# A nanobody on the bacterial Rieske (2Fe-2S) protein: a walk along the interface

The target is a Rieske (2Fe-2S) protein from Bacteria; the sequence shown may be one domain of it.

Target sequence: MADRDESASTRRHLLTTASKVGMALGLVASYGTCGYVGYAYVRPRPGKKARLFVTELASLKAGDALDFVLPNGAKVAIARRGEGDDAESFVALSSVCPHLGCQVHWEAAKERFFCPCHNGTFDAAGQPTGGPPKADGTPLVRYPLVVEHGLLFLEVDEEALS

Starting nanobody, the first running best: QVKLQESGGGLVQPGGSLRLSCASSVPVRKFFRTGWYRQAPGKQRELVAGITGGGTPYYADSVKGRFTISRDDAKNTVFLQMNSLTTEDTAVYYCNALLFKGDSLEDYWGQGTQVTVSS

The two are predicted to dock like this:
């Protein structure tokens, strides 16, 4: 009598505890899943990239540069570093001086980018060499480049197209 | 290692001509630019002329029309033809080359050659 009652009571408590644990695990999984989905939905994600045609590789000789204007009006200096035909053989530098946002210009006879606003200077790699940019250690911003089938493309966020 | 060796300096009368040579241990086409600097006594070193890896020449205003930069890719040599020399052209002339190493721009210098324009 007492042994059967204790066994039935013990089995009932085990079933109740298992149910409570099961509900707790289900709630944790549900809240965890919702939290993960919410985080994944609102987290910043890499923007879609677009490729803008710049030039044929053959038209830009080593040591030469051209100015490229993005659809949003931003200006980019694009130079060929050397003889190679890969993306690493080129550099794309923002023509916006990091100090006050003035446009920089390439001066071939002085081998520099020059910002007229406070006489900032940068080398062909975009590294600061004089003026306020040198004091701050702030280089010109780089844009990614892609080479396909002898053509040079500038990679930009699709938002720059609108 | 990149090594640059100048030659062709010397003494010349005003109105005369000299040709400087810069022999490179590396093919000249691999540089972003190869060129010539000069330094007169008591003055800062200044660019005279450059030739890009693609063969595009450029000059300082003070020498434009009188000096010509050229290269011989088979000999890995850059030349500076200097015509109509004046005493203002008296300086030590240095060969200099710019080479990209990744995202960094490195420059290499020769030992220099003296050019003296004197009557």
């Amino acid at each position: 009598m007492a042994d059967r009652d204790e066994s039935a009571s013990t089995r009932r408590h085990l079933l109740t505890t298992a149910s409570k644990v099961g509900m707790a695990l289900g709630l944790v999984a549900s809240y965890g899943t919702c939290g993960y989905v919410g985080y994944a939905y609102v987290r910043p994600r890499p923007g879609k990239k677009a490729r803008l045609f710049v030039t044929e590789l053959a038209s830009l000789k080593a040591g030469d540069a051209l100015d490229f204007v993005l659809p949003n009006g931003a200006k980019v200096a694009i130079a060929r570093r050397g003889e190679g035909d890969d993306a690493e053989s080129f550099v794309a530098l923002s023509s916006v001086c990091p100090h006050l946002g003035c446009q920089v210009h390439w001066e071939a006879a002085k081998e520099r980018f020059f910002c007229p606003c406070h006489n900032g200077t940068f080398d062909a790699a975009g590294q600061p060499t004089g003026g306020p940019p040198k004091a701050d250690g702030t280089p010109l911003v780089r844009y990614p480049l892609v080479v396909e089938h002898g053509l040079l493309f500038l990679e930009v966020d699709e938002e720059a197209l609108s | 290692q990149v090594k640059l060796q100048e030659s062709g300096g010397g003494l010349v009368q005003p109105g005369g001509s000299l040709r400087l040579s810069c022999a490179s241990s590396v093919p000249v086409r691999k540089f972003f630019r190869t060129g010539w600097y000069r330094q007169a006594p008591g003055k800062q070193r200044e660019l005279v002329a450059g030739i890009t890896g693609g063969g595009t020449p450029y000059y300082a205003d003070s020498v434009k029309g009188r000096f010509t930069i050229s290269r011989d890719d088979a000999k890995n040599t850059v030349f500076l033809q200097m015509n109509s020399l004046t005493t203002e052209d008296t300086a030590v002339y240095y060969c200099n080359a710019l080479l990209f190493k990744g995202d960094s721009l490195e420059d290499y210098w020769g030992q220099g050659t003296q050019v003296t324009v004197s009557s």

Structures and outcomes here are both computed: the labels rest on predicted interface scores, and no affinity was measured. Residues are numbered sequentially along each chain.

## CDR1 and CDR2 against the acidic and backbone sites

The first mutant carried R33Y, in CDR1. In the starting design, the binder's R33 packed against the target's E111 and formed a salt bridge with it. With R33Y, the binder was predicted to hold the target far less firmly, so R33 stayed. The model gave no reliable placement for Y33, so its new contacts are unknown. A likely reason is charge: tyrosine is neutral and cannot replace arginine's salt bridge to an acidic residue.

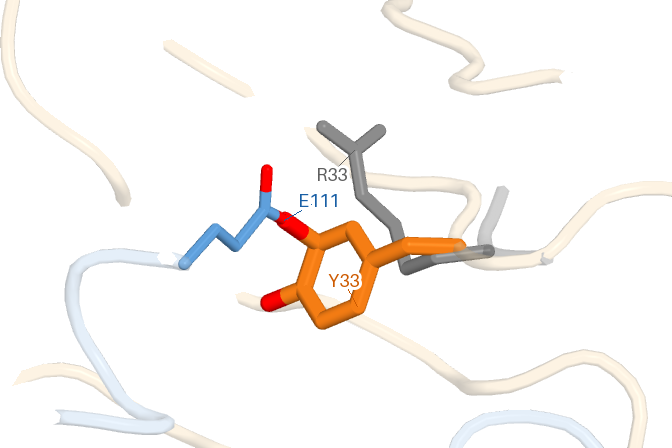
Close-up of R33Y near the target's E111, with the old side chain in gray, the new one in orange and the target in blue. These views use one predicted model apiece and draw its polar contacts as dashes; the description keeps to bonds found in a majority of the models.

The next mutation, T52D, was in CDR2. The side chain of T52 hydrogen-bonded to the backbone of the target's A62, and the residue also packed on G63. When T52D was modeled, the complex with the target was predicted to be strongly destabilized, and the running best did not change. The position of D52 could not be trusted. The target's D64 lies close by in sequence, so repulsion between two negative charges may have contributed.

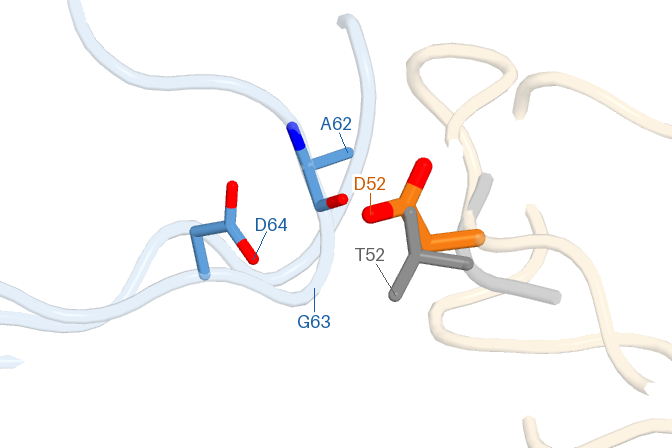
Close-up of T52D beside the target's A62, G63 and D64.

A third mutant combined two CDR2 mutations, G54D and Y58L. G54 shared a backbone-to-backbone hydrogen bond with the target's A62, while Y58 packed on A108 and E111 and hydrogen-bonded to E111. Scored by prediction, the pair came out as a large loss, and neither mutation was kept. Neither new residue had a dependable pose. Leucine cannot make the side-chain hydrogen bond that tyrosine made to E111, which may be part of the answer, but the two mutations were not separated.

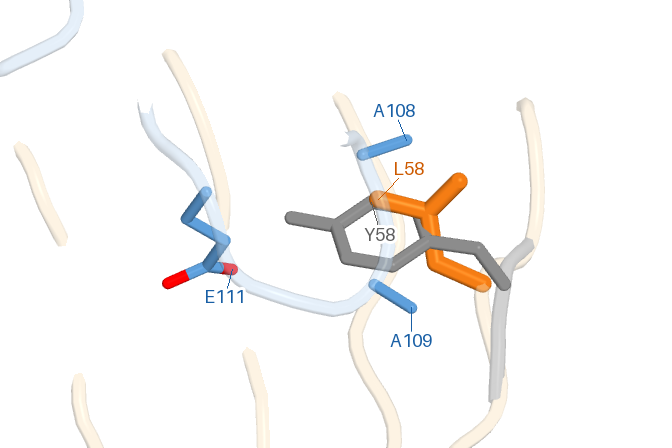
Close-up of Y58L, laid onto the earlier design's pose, with the target's A108, A109 and E111.

## CDR1 and CDR3, in and out of contact

T34V changed a CDR1 residue that had no steady contact with the target. With T34V, the binder was predicted to hold the target about as firmly as before, and T34 was retained. V34 made no steady contact either. Threonine and valine are similar in size, and with neither touching the target, a small effect is unsurprising.

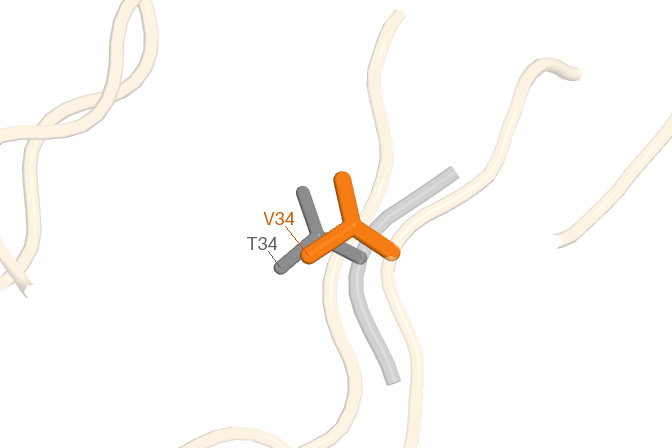
Close-up of T34V, where no target residue is close enough to be drawn.

The next mutant paired V28I in CDR1 with L105I in CDR3. V28 had no lasting contact with the target, whereas L105 packed on the target's A124. When V28I and L105I were modeled together, the complex was predicted to be essentially unaffected, and the running best remained as it was. I28 still made no steady contact. I105 packed on A124 and also A125, while D103 elsewhere in CDR3 lost its salt bridge with R142. Both mutations swapped one greasy side chain for a similar one, which probably explains the small net change.

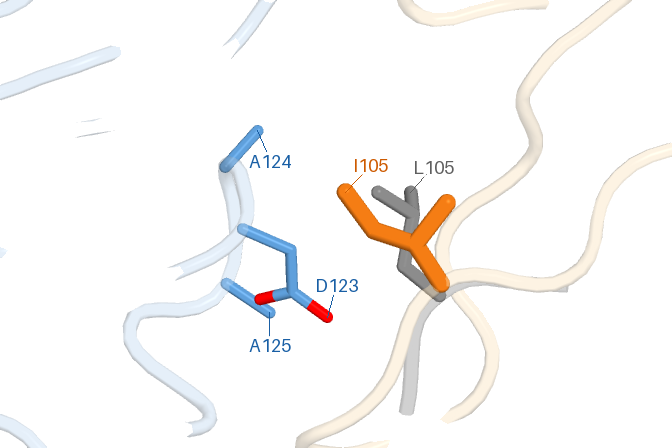
Close-up of L105I against the target's D123, A124 and A125.

L99R put a charged residue into CDR3 where L99 had made no steady contact with the target. Scored by prediction, L99R was a gain, and it was carried forward into the running best. Yet R99 did not touch the target steadily either. The changes were elsewhere: G53 gained a backbone-to-backbone hydrogen bond with A62, the backbone of D103 gained one to Q127, and L105 also packed on A125. D103 lost its salt bridge with R81 but kept the one with R142. These shifts may account for the gain, but the contacts do not show how R99 would have caused them.

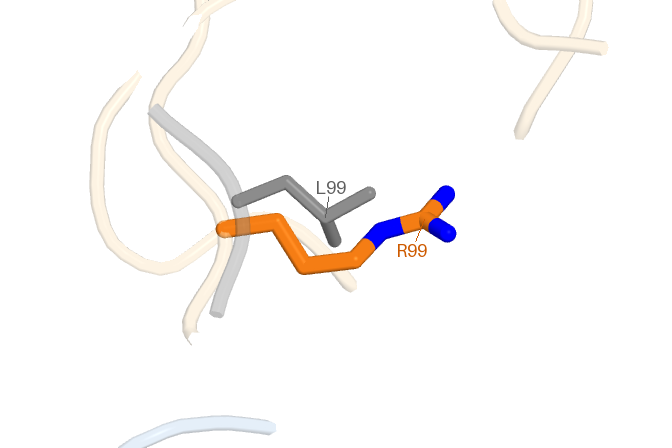
Close-up of L99R, where no target residue is close enough to be drawn.

The next mutation, F100M, affected a neighboring CDR3 residue. In the running best, F100 packed on the target's R81, V91 and A125. With F100M, the binder was predicted to hold the target less firmly, and F100 was kept. M100 packed on R81 and A124, but no longer on V91 or A125, and the D103 backbone lost its hydrogen bond to R142. Methionine is greasy but lacks phenylalanine's broad aromatic ring, which may be why it covered this patch less well.

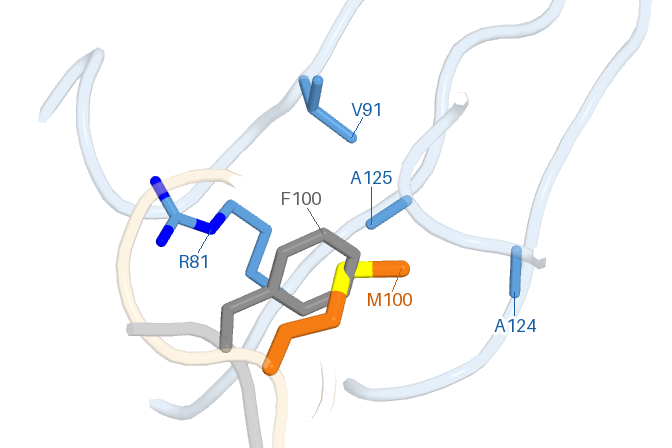
Close-up of F100M with the target's R81, V91, A124 and A125.

## The CDR1 aromatic, the CDR2 glycines and D103

The following mutant joined F32K in CDR1 to G54D in CDR2. F32 packed on the target's G63 and A124, and G54 kept its backbone-to-backbone hydrogen bond with A62. When the pair was modeled, the complex with the target was predicted to be strongly destabilized, so both original residues remained. Neither replacement was placed with confidence. Lysine swaps an aromatic surface for a charged chain, a plausible cost where F32 had been packing, but the contributions of F32K and G54D cannot be divided.

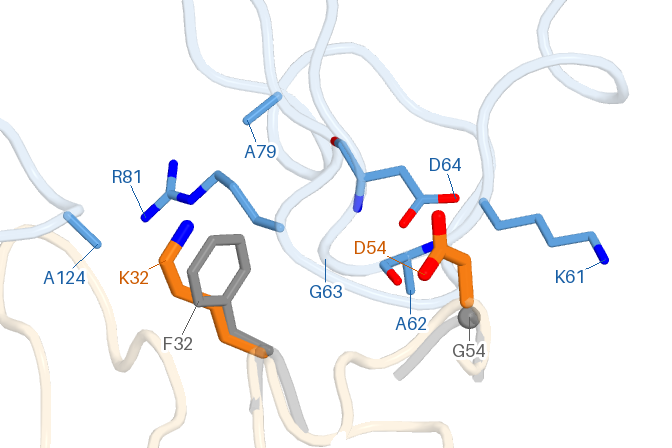
Close-up of F32K and G54D, laid onto the earlier design's pose, with the target's K61, A62, G63, D64, A79, R81 and A124.

D103G removed a CDR3 side chain altogether. D103 packed on the target's R142 and formed a salt bridge with it, and its backbone hydrogen-bonded to Q127 and R142. Scored by prediction, D103G was a loss, and D103 stayed in the running best. G103 had no trustworthy pose. Whatever its backbone did, glycine has no side chain with which to pack on R142 or pair with its charge, and that is the likeliest reason.

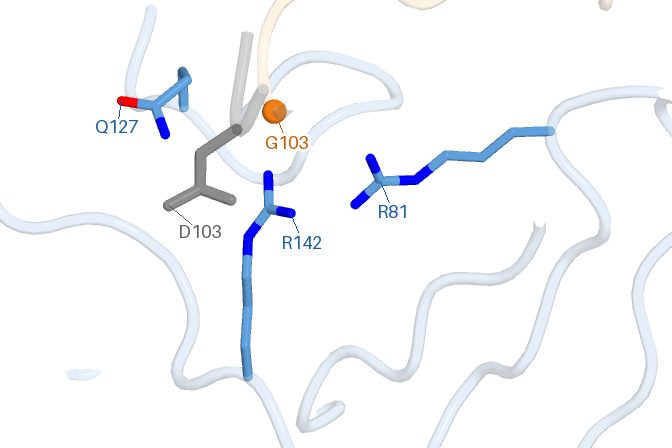
Close-up of D103G with the target's R81, Q127 and R142.

G53L, in CDR2, replaced a glycine that made a backbone-to-backbone hydrogen bond with the target's A62. With G53L, the binder was predicted to hold the target about as firmly as before, and G53 was kept. L53 packed on A62 and E83 instead, while F32 stopped packing on A124 and Y58 on A108. The new packing may simply have offset what was lost.

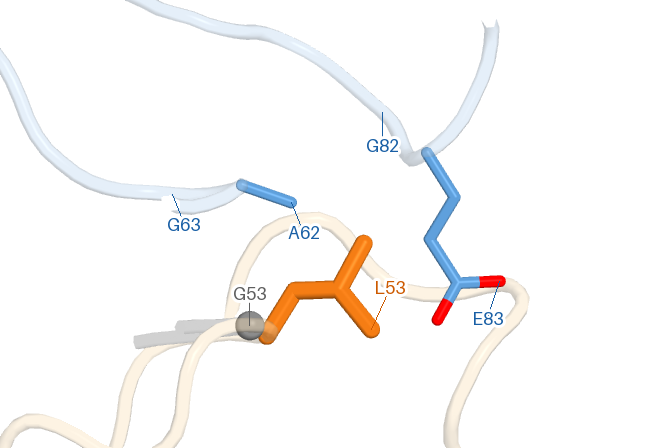
Close-up of G53L beside the target's A62, G63, G82 and E83.

The next mutant carried G53A together with D103G. As before, G53 had its backbone-to-backbone hydrogen bond with the target's A62, and D103 had its salt bridge and packing on R142, plus backbone hydrogen bonds to Q127 and R142. When the two were modeled together, the complex was predicted to be strongly destabilized, and neither was adopted. Both new residues lacked a reliable pose. The drop was larger than for D103G alone, so G53A seemingly added to it. Bulk is a poor explanation, since the larger leucine had been tolerated at 53, and the contacts offer no better one.

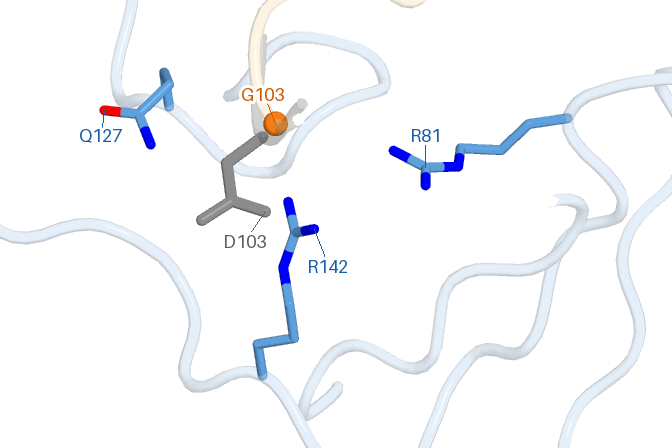
Close-up of D103G, from the mutant that also carried G53A, with the target's R81, Q127 and R142.

## The start of CDR3 and its CDR1 neighbor

L98W introduced a large aromatic residue in CDR3, where L98 had made no steady contact with the target. Scored by prediction, L98W was a gain, and it joined L99R in the running best. W98 packed on the target's E111 and A124. F32 now packed on A79 but no longer on A124, and Y58 stopped packing on A108. The likely benefit is size: tryptophan offered a broad surface that reached the target where leucine had not.

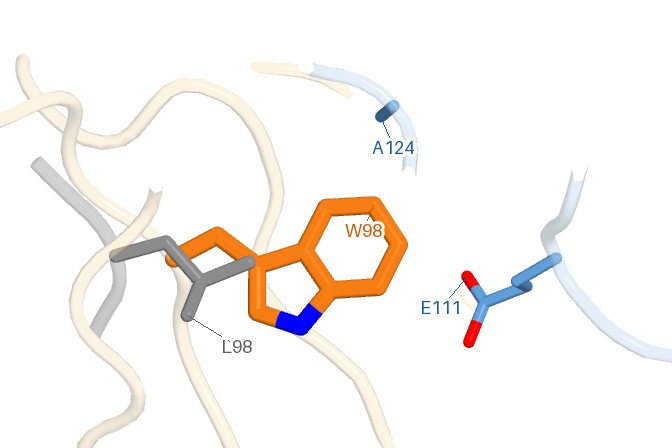
Close-up of L98W against the target's E111 and A124.

F32T returned to the CDR1 aromatic, this time alone. In the running best, F32 packed on the target's G63, A79, R80 and R81. With F32T, the binder was predicted to hold the target far less firmly, and F32 was retained. The pose of T32 was too uncertain to interpret. Threonine is much smaller and has no aromatic ring, so it probably could not cover the same four residues.

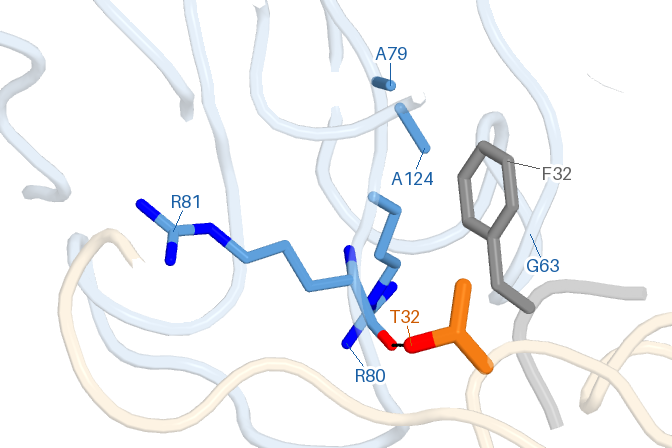
Close-up of F32T with the target's G63, A79, R80, R81 and A124.

## CDR2 and CDR3 together

The next mutant combined Y58R in CDR2 with D103Y in CDR3. Y58 hydrogen-bonded to the target's E111. D103 had its salt bridge and packing on R142, and backbone hydrogen bonds to Q127 and R142. When both mutations were modeled, the complex with the target was predicted to be stabilized, and both were carried forward. R58 formed a salt bridge with D64. Y103 still packed on R142 and kept its backbone hydrogen bond to Q127, but lost the salt bridge. Elsewhere, Q44 gained a hydrogen bond to K110 and L47 a backbone-to-backbone one with A109, while W98 exchanged packing on E111 for a hydrogen bond to it. The new pairing of opposite charges at R58 may have helped, though the two mutations were never tested apart.

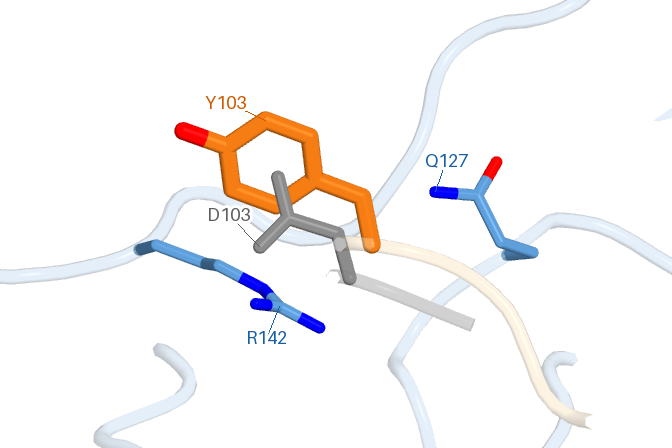
Close-up of D103Y, from the mutant that also carried Y58R, with the target's Q127 and R142.

S104M altered a CDR3 residue that only grazed the target's A125 and Q127. Scored by prediction, S104M was a loss, and S104 stayed. M104 packed on Q127, so it had more contact there than serine did. The contacts therefore do not explain the result.

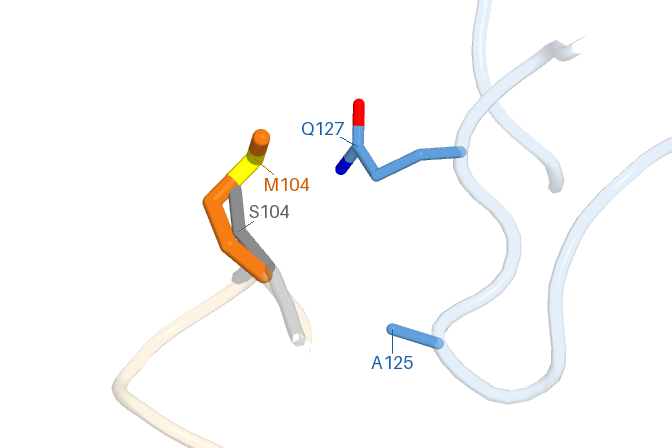
Close-up of S104M beside the target's A125 and Q127.

Another mutant paired R58H with W98Y. R58 held its salt bridge with the target's D64, while W98 hydrogen-bonded to E111 and packed on A124. With both mutations, the binder was predicted to hold the target less firmly, and neither was kept. H58 packed on A108 and E111 and hydrogen-bonded to E111, and Y98 packed only on A124. R33 gained packing on E111 and L47 on K110, but Y37 lost its contacts with E111 and Q44 its hydrogen bond to K110. Losing the R58 salt bridge may have mattered, but W98Y changed at the same time, so the blame cannot be assigned.

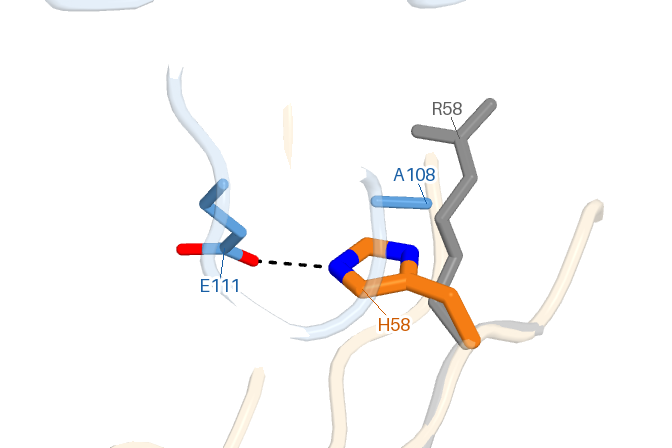
Close-up of R58H, with the old binder laid onto the new pose, near the target's A108 and E111.

The overall best was therefore the mutant with Y58R, L98W, L99R and D103Y, predicted to bind far better than the starting design.

Final binder sequence: QVKLQESGGGLVQPGGSLRLSCASSVPVRKFFRTGWYRQAPGKQRELVAGITGGGTPRYADSVKGRFTISRDDAKNTVFLQMNSLTTEDTAVYYCNAWRFKGYSLEDYWGQGTQVTVSS

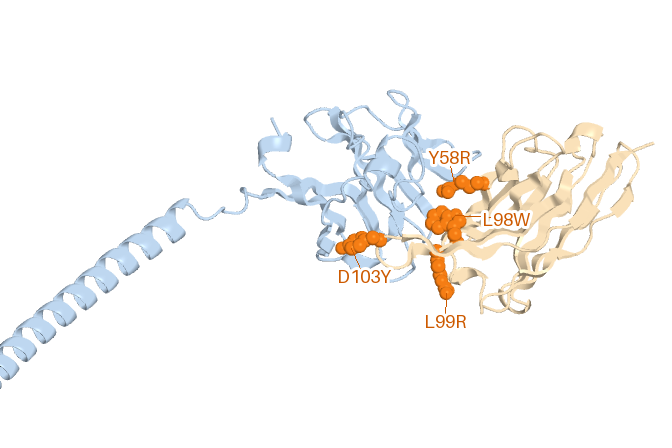
The whole final complex, with the target in pale blue, the binder in pale orange and the side chains that differ from the start shown as orange spheres.

## What this target wants from a binder

The predictions favor a positive charge at binder position 33, facing the target's E111, and an aromatic at 32 to cover G63, A79, R80 and R81. Threonine at 32 failed alone; lysine failed only alongside G54D. Phenylalanine at 100 was favored over methionine against R81, V91 and the A124–A125 stretch, and tryptophan at 98 over leucine, near E111 and A124.

In CDR2, the predictions favor keeping T52, which bonds to the backbone of A62, and avoiding aspartate there. G54 also seems best left alone: aspartate appeared there in two poor mutants, though never by itself. Arginine at 58, facing D64, belonged to a winning pair, while leucine and histidine there belonged to losing ones, so the preference is suggestive rather than proven.

At 103, the predictions favor a side chain that can pack on R142. Aspartate and tyrosine both did so, while glycine was worse. Small S104 was preferred to methionine, and R99 to leucine, for reasons the contacts leave open. Positions 34, 28 and 105 tolerated the similar-sized swaps tried there and look like poor places to seek large gains. Position 53 accepted leucine, but alanine there remains doubtful.